# Fitting a minibinder to a polyketide cyclase

How do you cover a greasy patch of protein when it is bordered by charges and hydrogen-bonding groups? That is the problem at this site on a polyketide cyclase, where methionines and aromatic rings lie close to aspartates, lysines and asparagines.

Our target: MMQTSMLKKSAITILVITGLFTSVNAQQKESKEDLLKQVKALTAANAAIQKNLQVFDTLDFTVFSNRDWRRLHESHARDILVHFPDGHVEKGLDQHIKTLDAMFVYAPDTRIKEHPIRIGSGNITAVMGWMEGTFTEPMPAGNGQFIQPTGKKFRIPMATIGIWKDGVMTEEYLFWDNKTYMDQILGK

Our starting binder, with three helices and 64 residues: MSILERIEDFAERFFEENGDDQSFEEFADAYRRSNGGDDDFDPDAFFAMYQFFFSFREDYRRRR

Computed backbone of the complex, before any changes:
């Protein structure tokens, strides 16, 4: 009776320990598989961010700086929303092209050559660049009037926050200090 | 008085009469009408007029 009781306790103890090892091993395998899925997802998300940042570089350095509006759709959705620093919102790619093109009327050498700060997370990019040029042609001032060129150079920092879907921006937020820009080009 | 000085004077009056929370579109419409214009807003002037609005509103706000 005593020896039979000890054998039953030993068998139960072995079964419990074996069940605990099996359960721990299954949980570790499930956890490892979950971690590998997370790594794969994070790797793909990072690759998407890097591609968006590259598209934004090409936008500024090549498309914008060469006034090549045929290519603006490579970075901008047709129905893009463009937010200006004061809260003004411009709707649509065609309207945004007109706004961008107006800059080159009075400063045909307008360009962005560098993005010293480039950050991305999820579907969002934040990029700081330098916009530079020279006020060399008459600036249309509405009502058929023109501000005569000063010949002054400008170099201002600009920041852009981009919201991306399917490899293009569907929204962007533009930031610059407009007083600094106007003071530079007008020679004030 | 230069063109820029006239636009600045117009902007100051516009903000005094209407407040500084008006939209750019409201400003641009008022400016166009101040010279008797009936035409659509000149798209080549859009960005320049936006910059004037933004700059002069900031100046107006600082002086208050």
């Amino acid at each position: 009776m005593m020896q039979t009781s000890m054998l039953k306790k030993s068998a139960i103890t072995i079964l419990v320990i074996t069940g605990l090892f099996t359960s721990v091993n299954a949980q570790q395998k499930e956890s490892k598989e979950d971690l590998l899925k997370q790594v794969k997802a994070l790797t793909a998300a990072n690759a998407a961010i890097q591609k968006n940042l590259q598209v934004f570089d090409t936008l500024d350095f090549t498309v914008f700086s060469n006034r090549d509006w045929r290519r603006l759709h490579e970075s901008h959705a047709r129905d893009i929303l463009v937010h200006f620093p004061d809260g003004h919102v411009e709707k649509g790619l065609d309207q945004h092209i007109k706004t961008l093109d107006a800059m080159f009327v009075y400063a045909p050498d307008t360009r962005i050559k560098e993005h010293p700060i480039r950050i991305g997370s999820g579907n969002i990019t934040a990029v700081m660049g330098w916009m530079e040029g020279t006020f060399t042609e008459p600036m249309p001032a509405g009502n058929g009037q023109f501000i005569q060129p000063t010949g002054k150079k400008f170099r201002i920092p600009m920041a852009t926050i981009g919201i991306w879907k399917d490899g293009v921006m569907t929204e962007e937020y533009l930031f610059w200090d407009n007083k600094t820009y106007m003071d530079q080009i007008l020679g004030k | 008085m230069s063109i820029l000085e006239r636009i600045e004077d117009f902007a100051e009056r516009f903000f005094e009469e209407n407040g500084d929370d008006q939209s750019f579109e409201e400003f641009a419409d008022a400016y166009r009408r101040s010279n008797g214009g009936d035409d659509d807003f000149d798209p080549d002037a859009f960005f320049a007029m936006y910059q004037f609005f933004f700059s002069f509103r900031e100046d107006y706000r600082r002086r208050r």

Every gain, loss and tie here, like every structure, comes from computation rather than measurement. Each design is compared with its parent, the best design so far.

At the start, the binder's third helix lays Phe47, Tyr50, Gln51 and Phe52 across the site, while the other helices meet the target around Asn143 to Ile147.

## D44L+D59Q

We begin with D44L+D59Q, which ranks worse. In the parent's third helix, Asp44 rests on target Val105 and Pro140, near the like-charged Asp101, and Asp59 forms a salt bridge with target Lys179. The variant has no reliable placement. Losing the bridge may hurt, but we cannot separate the swaps.

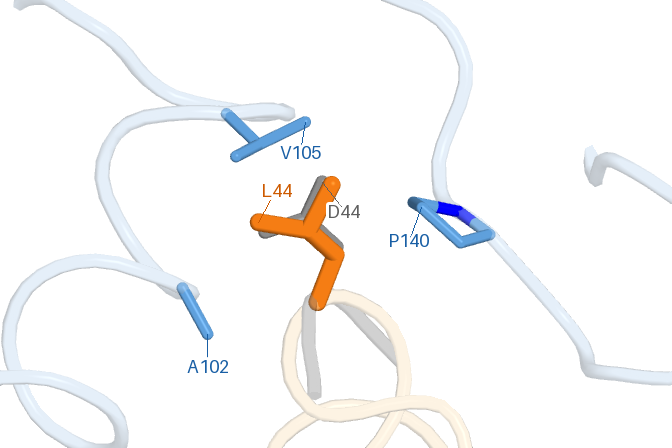
D44L is shown with the old side chain in gray, the new in orange, and target Ala102, Val105 and Pro140 in blue. Each close-up shows one of several predicted models, with close polar atoms joined by dashes; the text counts only contacts that most of the models share.

## D44I

With D44I, predicted affinity is about unchanged. Isoleucine removes the charge, keeps target Val105 and Pro140, and adds Ala102. Elsewhere contacts come and go, with binder Phe47 leaving target Trp176, so the effects may cancel. We keep the parent.

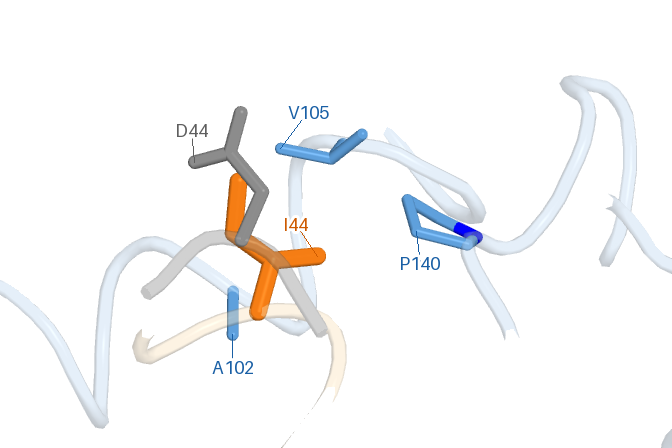
D44I appears beside target Ala102, Val105 and Pro140.

## I7F

I7F, in the first helix, is predicted to diminish binding. Ile7 only grazes target Ala141, yet with phenylalanine the binder's position becomes uncertain. Perhaps the ring is too bulky here.

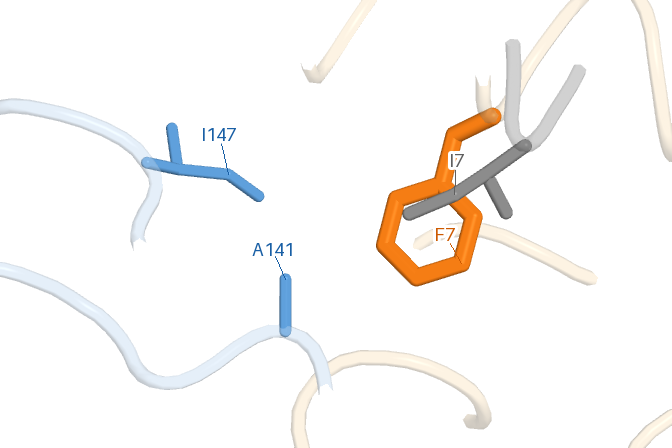
I7F is drawn with target Ala141 and Ile147.

## I7N+R32Y

The pair I7N+R32Y ranks far worse. Ile7 and second-helix Arg32 merely brush target Ala141 and Asn143, respectively, and the variant gives no dependable complex. A polar residue at position 7 might disturb the binder's own packing, but the contacts don't settle it.

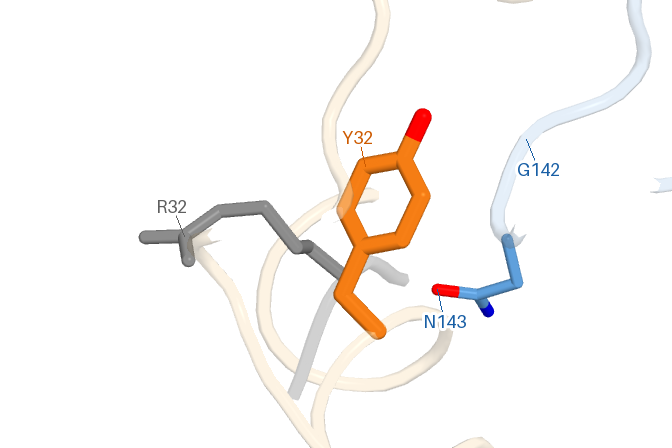
R32Y is shown near target Gly142 and Asn143.

## Q51R

Predicted affinity is far lower with Q51R. In the third helix, Gln51 makes a backbone hydrogen bond with target Asn178 and nestles against Tyr181 and Met182. No convincing arrangement emerges for arginine, whose length and charge probably suit these largely nonpolar neighbors poorly.

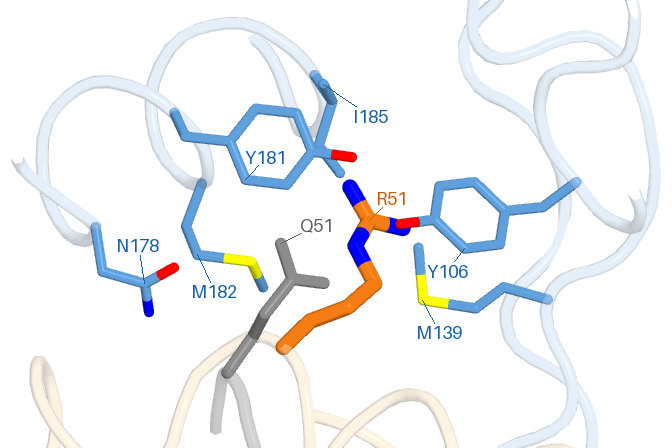
Q51R is laid onto the parent's pose, among target Tyr106, Asn178, Tyr181 and Met182.

## N35K+F47D

N35K+F47D ranks worse. Second-helix Asn35 lies against target Asn143, while third-helix Phe47 covers target Thr99, Met103 and Trp176. The variant cannot be placed reliably. Burying a carboxylate where a ring sat is a plausible cost, though the lysine may contribute.

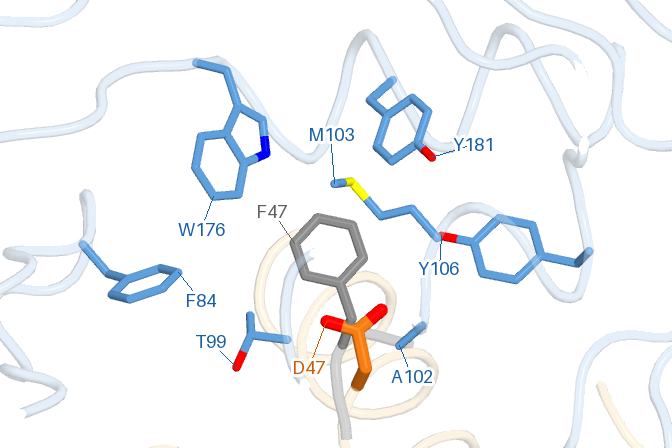
F47D appears among target Phe84, Thr99, Met103 and Trp176.

## N35Q+P43A

N35Q+P43A is predicted to boost binding. Gln35 only skims target Asn143 and Gln145, and Ala43, like the proline, hardly reaches target Lys98 and Ala102. Elsewhere, binder Ile3 gains target Ile147 and binder Phe41 gains target Gly142, while other contacts lapse. Replacing proline at the start of the third helix may let the binder resettle, but neither swap is isolated. Both carry forward.

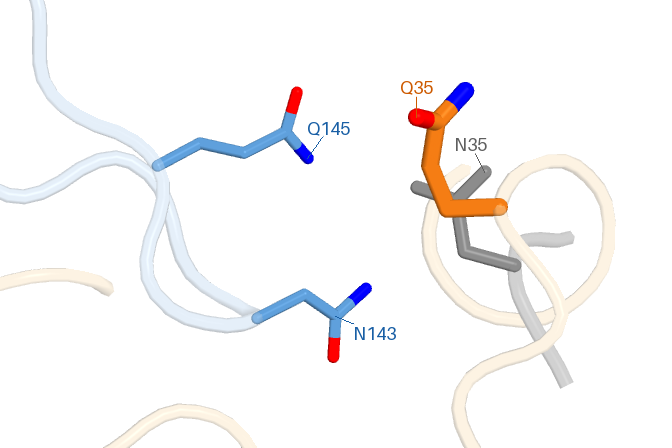
N35Q is drawn beside target Asn143 and Gln145.

## M49L

On this new parent, M49L gives lower predicted affinity. Third-helix Met49 lightly touches target Ala141, whereas leucine holds no lasting contact. Binder Gln35 actually gains hydrogen bonds, so the contacts don't explain the drop. Methionine stays.

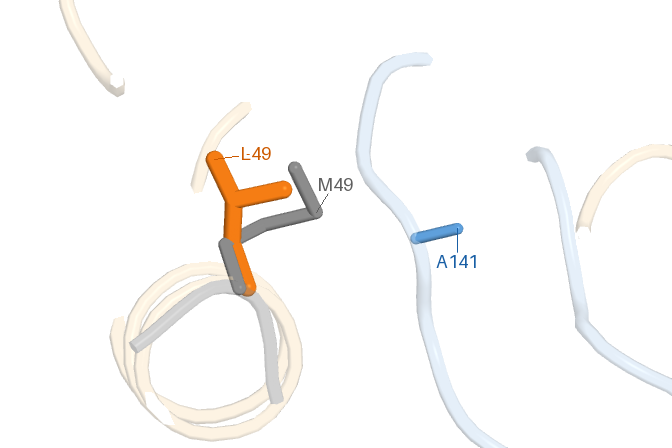
M49L is shown with target Ala141.

## I7V+Q51A

I7V+Q51A ranks far worse. Ile7 still grazes target Ala141, while Gln51 now hydrogen-bonds to target Tyr106 and leans on Tyr181 and Met182. Trimming both leaves no trustworthy complex. This parent may lose too much support, though we cannot blame either swap alone.

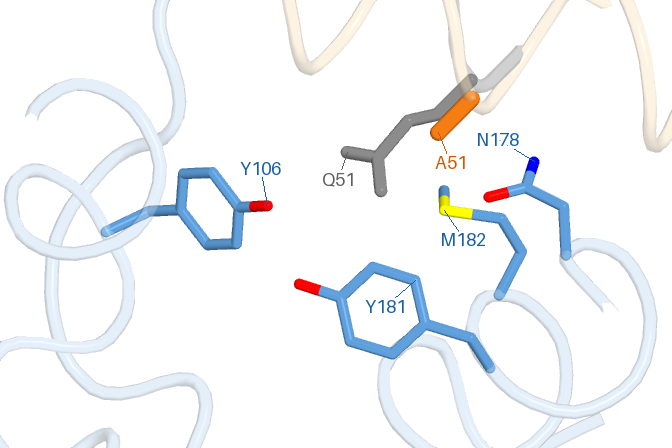
Q51A appears with target Tyr106, Asn178, Tyr181 and Met182.

## R6W+D44A

Predicted affinity is higher with R6W+D44A. In the first helix, Trp6 gives up arginine's faint contact with target Gln145. Ala44 meets target Ala102, Val105 and Pro140, where aspartate reached only Pro140, and binder Tyr31 gains a hydrogen bond to the backbone of target Ala141. A small, neutral residue may suit this nonpolar patch, although isoleucine's tie suggests that removing the charge is not enough. We keep both swaps.

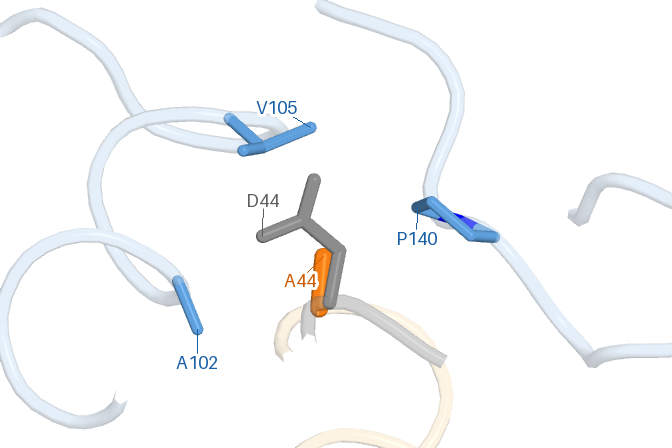
D44A is drawn against target Ala102, Val105 and Pro140.

## L4Y+G37A

L4Y+G37A is predicted to diminish binding. First-helix Tyr4 keeps leucine's contact with target Leu186 and adds Lys188. In the binder's loop, Ala37 loses glycine's slight touch on target Asn143. These modest changes offer no clear explanation, and the parent stands.

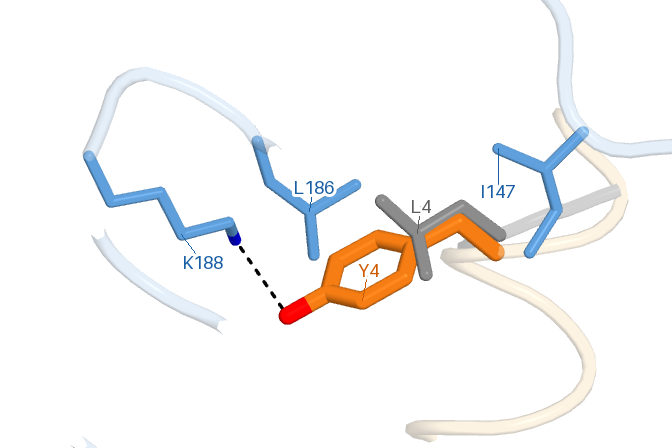
L4Y is shown beside target Ile147, Leu186 and Lys188.

## Y31I

The second-helix swap Y31I ranks worse. Tyr31 hydrogen-bonds to the backbone of target Ala141, while isoleucine, shorter and without a hydroxyl, makes no stable contact. Losing that bond apparently outweighs the packing that binder Met49 and Tyr50 gain.

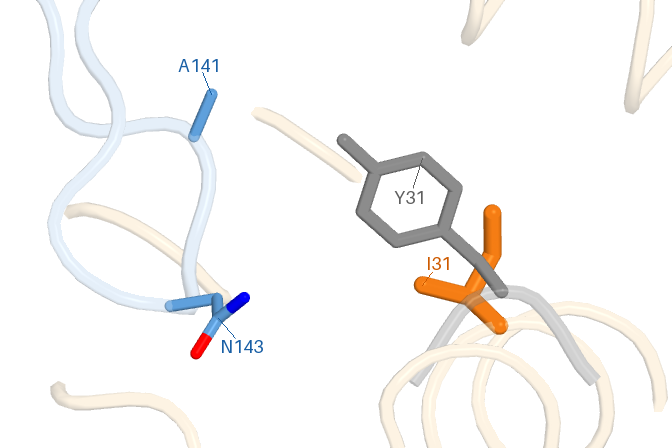
Y31I appears near target Ala141 and Asn143.

## F52L

With F52L, predicted affinity is far higher. In the third helix, Phe52 presses on target Met139, Ile147 and Met182, whereas leucine only brushes them and Leu186. Meanwhile binder Ile7 reaches target Ile147, binder Met49 meets target Ala141, and binder Tyr50 hydrogen-bonds to target His88. Some contacts disappear too, but the ring may have been propping the surfaces apart. Leu52 joins the parent.

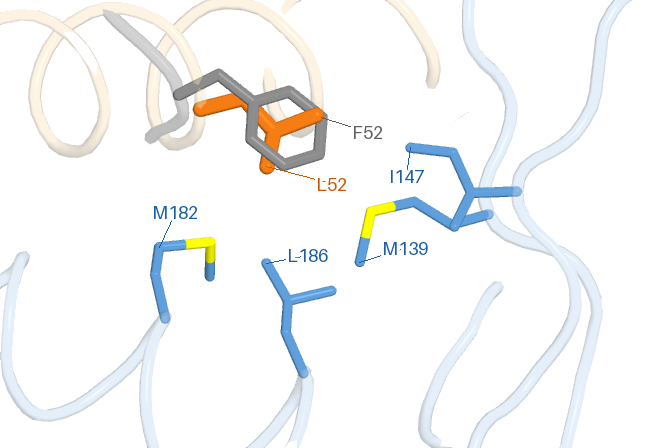
F52L is drawn among target Met139, Ile147, Met182 and Leu186.

## L4I+I7V+F54W

L4I+I7V+F54W ranks about level with the parent. In the first helix, Ile4 keeps target Ile147 but loses Leu186, and Val7 lets go of Ile147. Third-helix Trp54 retains the contact with target Asp86 and adds a hydrogen bond, which phenylalanine's ring cannot donate. Gains may offset losses, and we keep none of these swaps.

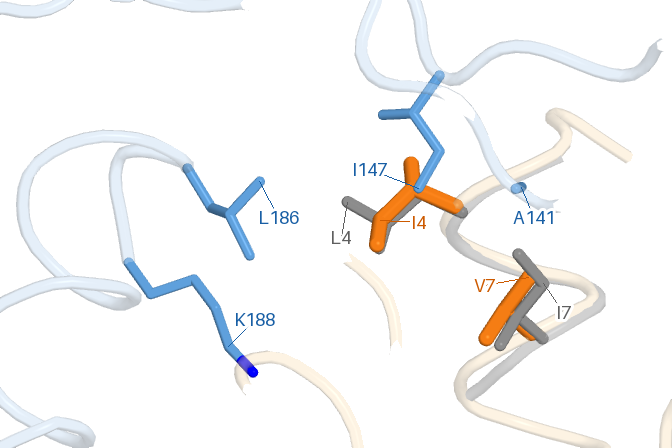
L4I and I7V are shown with target Ala141, Ile147, Leu186 and Lys188.

## G37V+A48P+Q51A

G37V+A48P+Q51A ranks better. In the loop, Val37 settles against target Asn143, which glycine scarcely reached. In the third helix, Pro48 keeps alanine's contact with target Met139 and adds Tyr106. Ala51 loses the hydrogen bond to target Asn178 but sits against Tyr181 and Met182.

Remember that Q51A was earlier part of a far worse design. Its new neighbors, Pro48 and Leu52, may favor a closer fit around a small residue. All three swaps carry forward, with no way to divide the credit.

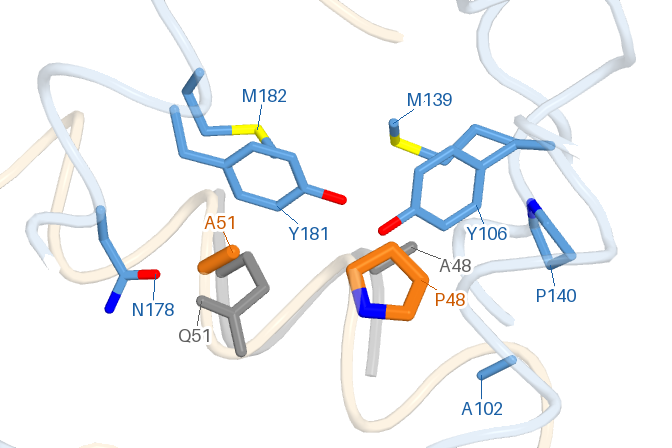
Q51A and A48P appear among target Tyr106, Met139, Asn178, Tyr181 and Met182.

## I7V+E16A+R64Q

Predicted affinity hardly moves with I7V+E16A+R64Q. Shortening binder Ile7 again loses target Ile147, which binder Ile3 picks up, perhaps in compensation. Position 16 in the first helix and position 64 at the tail make no persistent target contact before or after. The parent stays.

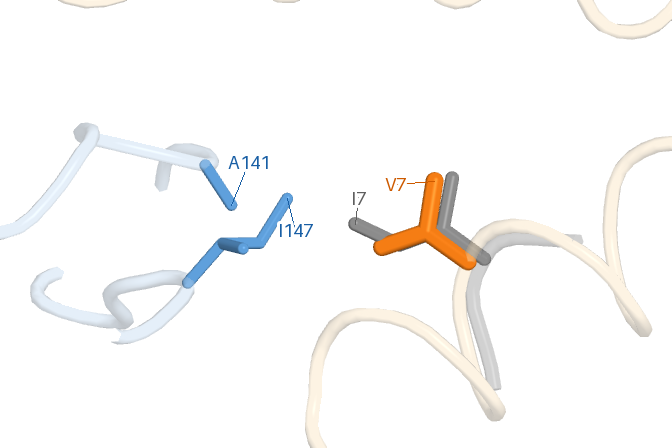
I7V is drawn near target Ala141 and Ile147.

## M49L on the current parent

This time M49L ranks about the same. Leucine now holds the contact with target Ala141 just as methionine does, which may be why the earlier penalty is absent. We retain Met49.

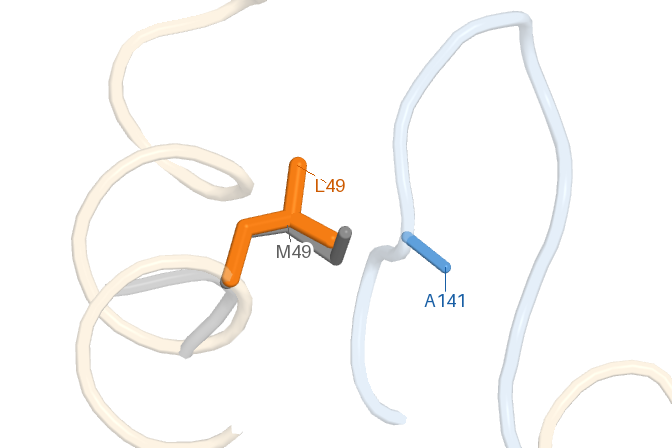
M49L appears beside target Ala141.

## A45L+D59Y

A45L+D59Y is predicted to diminish binding sharply. In the parent's third helix, Ala45 sits against target Pro140, and Asp59 pairs with target Lys179, despite the nearby Asp183. The variant finds no reliable position. Leucine may crowd the proline, and tyrosine cannot form the salt bridge, so either could be responsible.

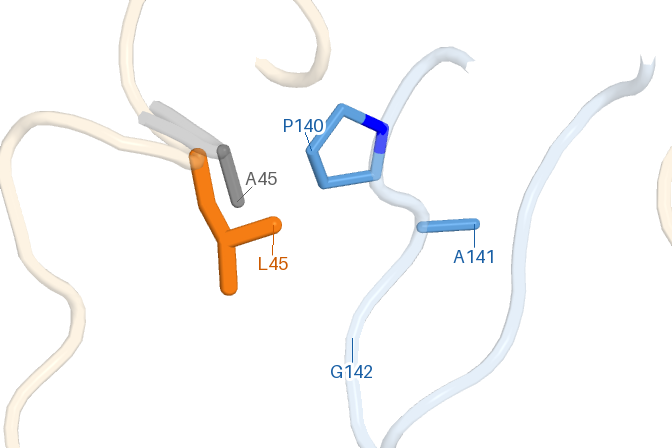
A45L is shown with target Pro140, Ala141 and Gly142.

## What this target wants

The best design carries R6W+N35Q+G37V+P43A+D44A+A48P+Q51A+F52L. It ranks far better than the start, and its interface is predicted with confidence.

Its sequence: MSILEWIEDFAERFFEENGDDQSFEEFADAYRRSQGVDDDFDAAAFFPMYALFFSFREDYRRRR

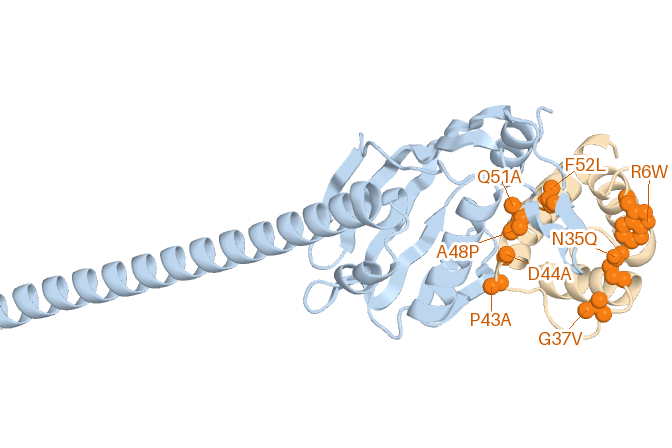
The whole final complex is shown with the target in pale blue, the binder in pale orange, and side chains that differ from the start as orange spheres.

The predictions favor an interface carried by the binder's third helix, with aromatic rings at positions 47 and 50. Phe47 covers target Phe84, Met103, Trp176 and Tyr181, while Tyr50 combines packing with a hydrogen bond to target Asp86. Around them, the favored residues are compact and nonpolar: alanines at 43, 44, 45 and 51, and proline at 48, although the evidence comes from combined swaps and Ala51 seems to depend on its setting. The clearest single preference is leucine over phenylalanine at 52.

At the edges, the modelled binder rests aliphatic Leu4 and Ile7 on target Ile147, and loop Val37 on target Asn143. It also keeps polar links, from Tyr31 to the backbone of target Ala141 and from Asp59 to target Lys179.

The predictions argue against arginine at binder position 51, phenylalanine at 7 and isoleucine at 31. More tentatively, since these came in pairs, they discourage a charge at 47, a polar residue at 7, bulk at 45 and removing the acid at 59.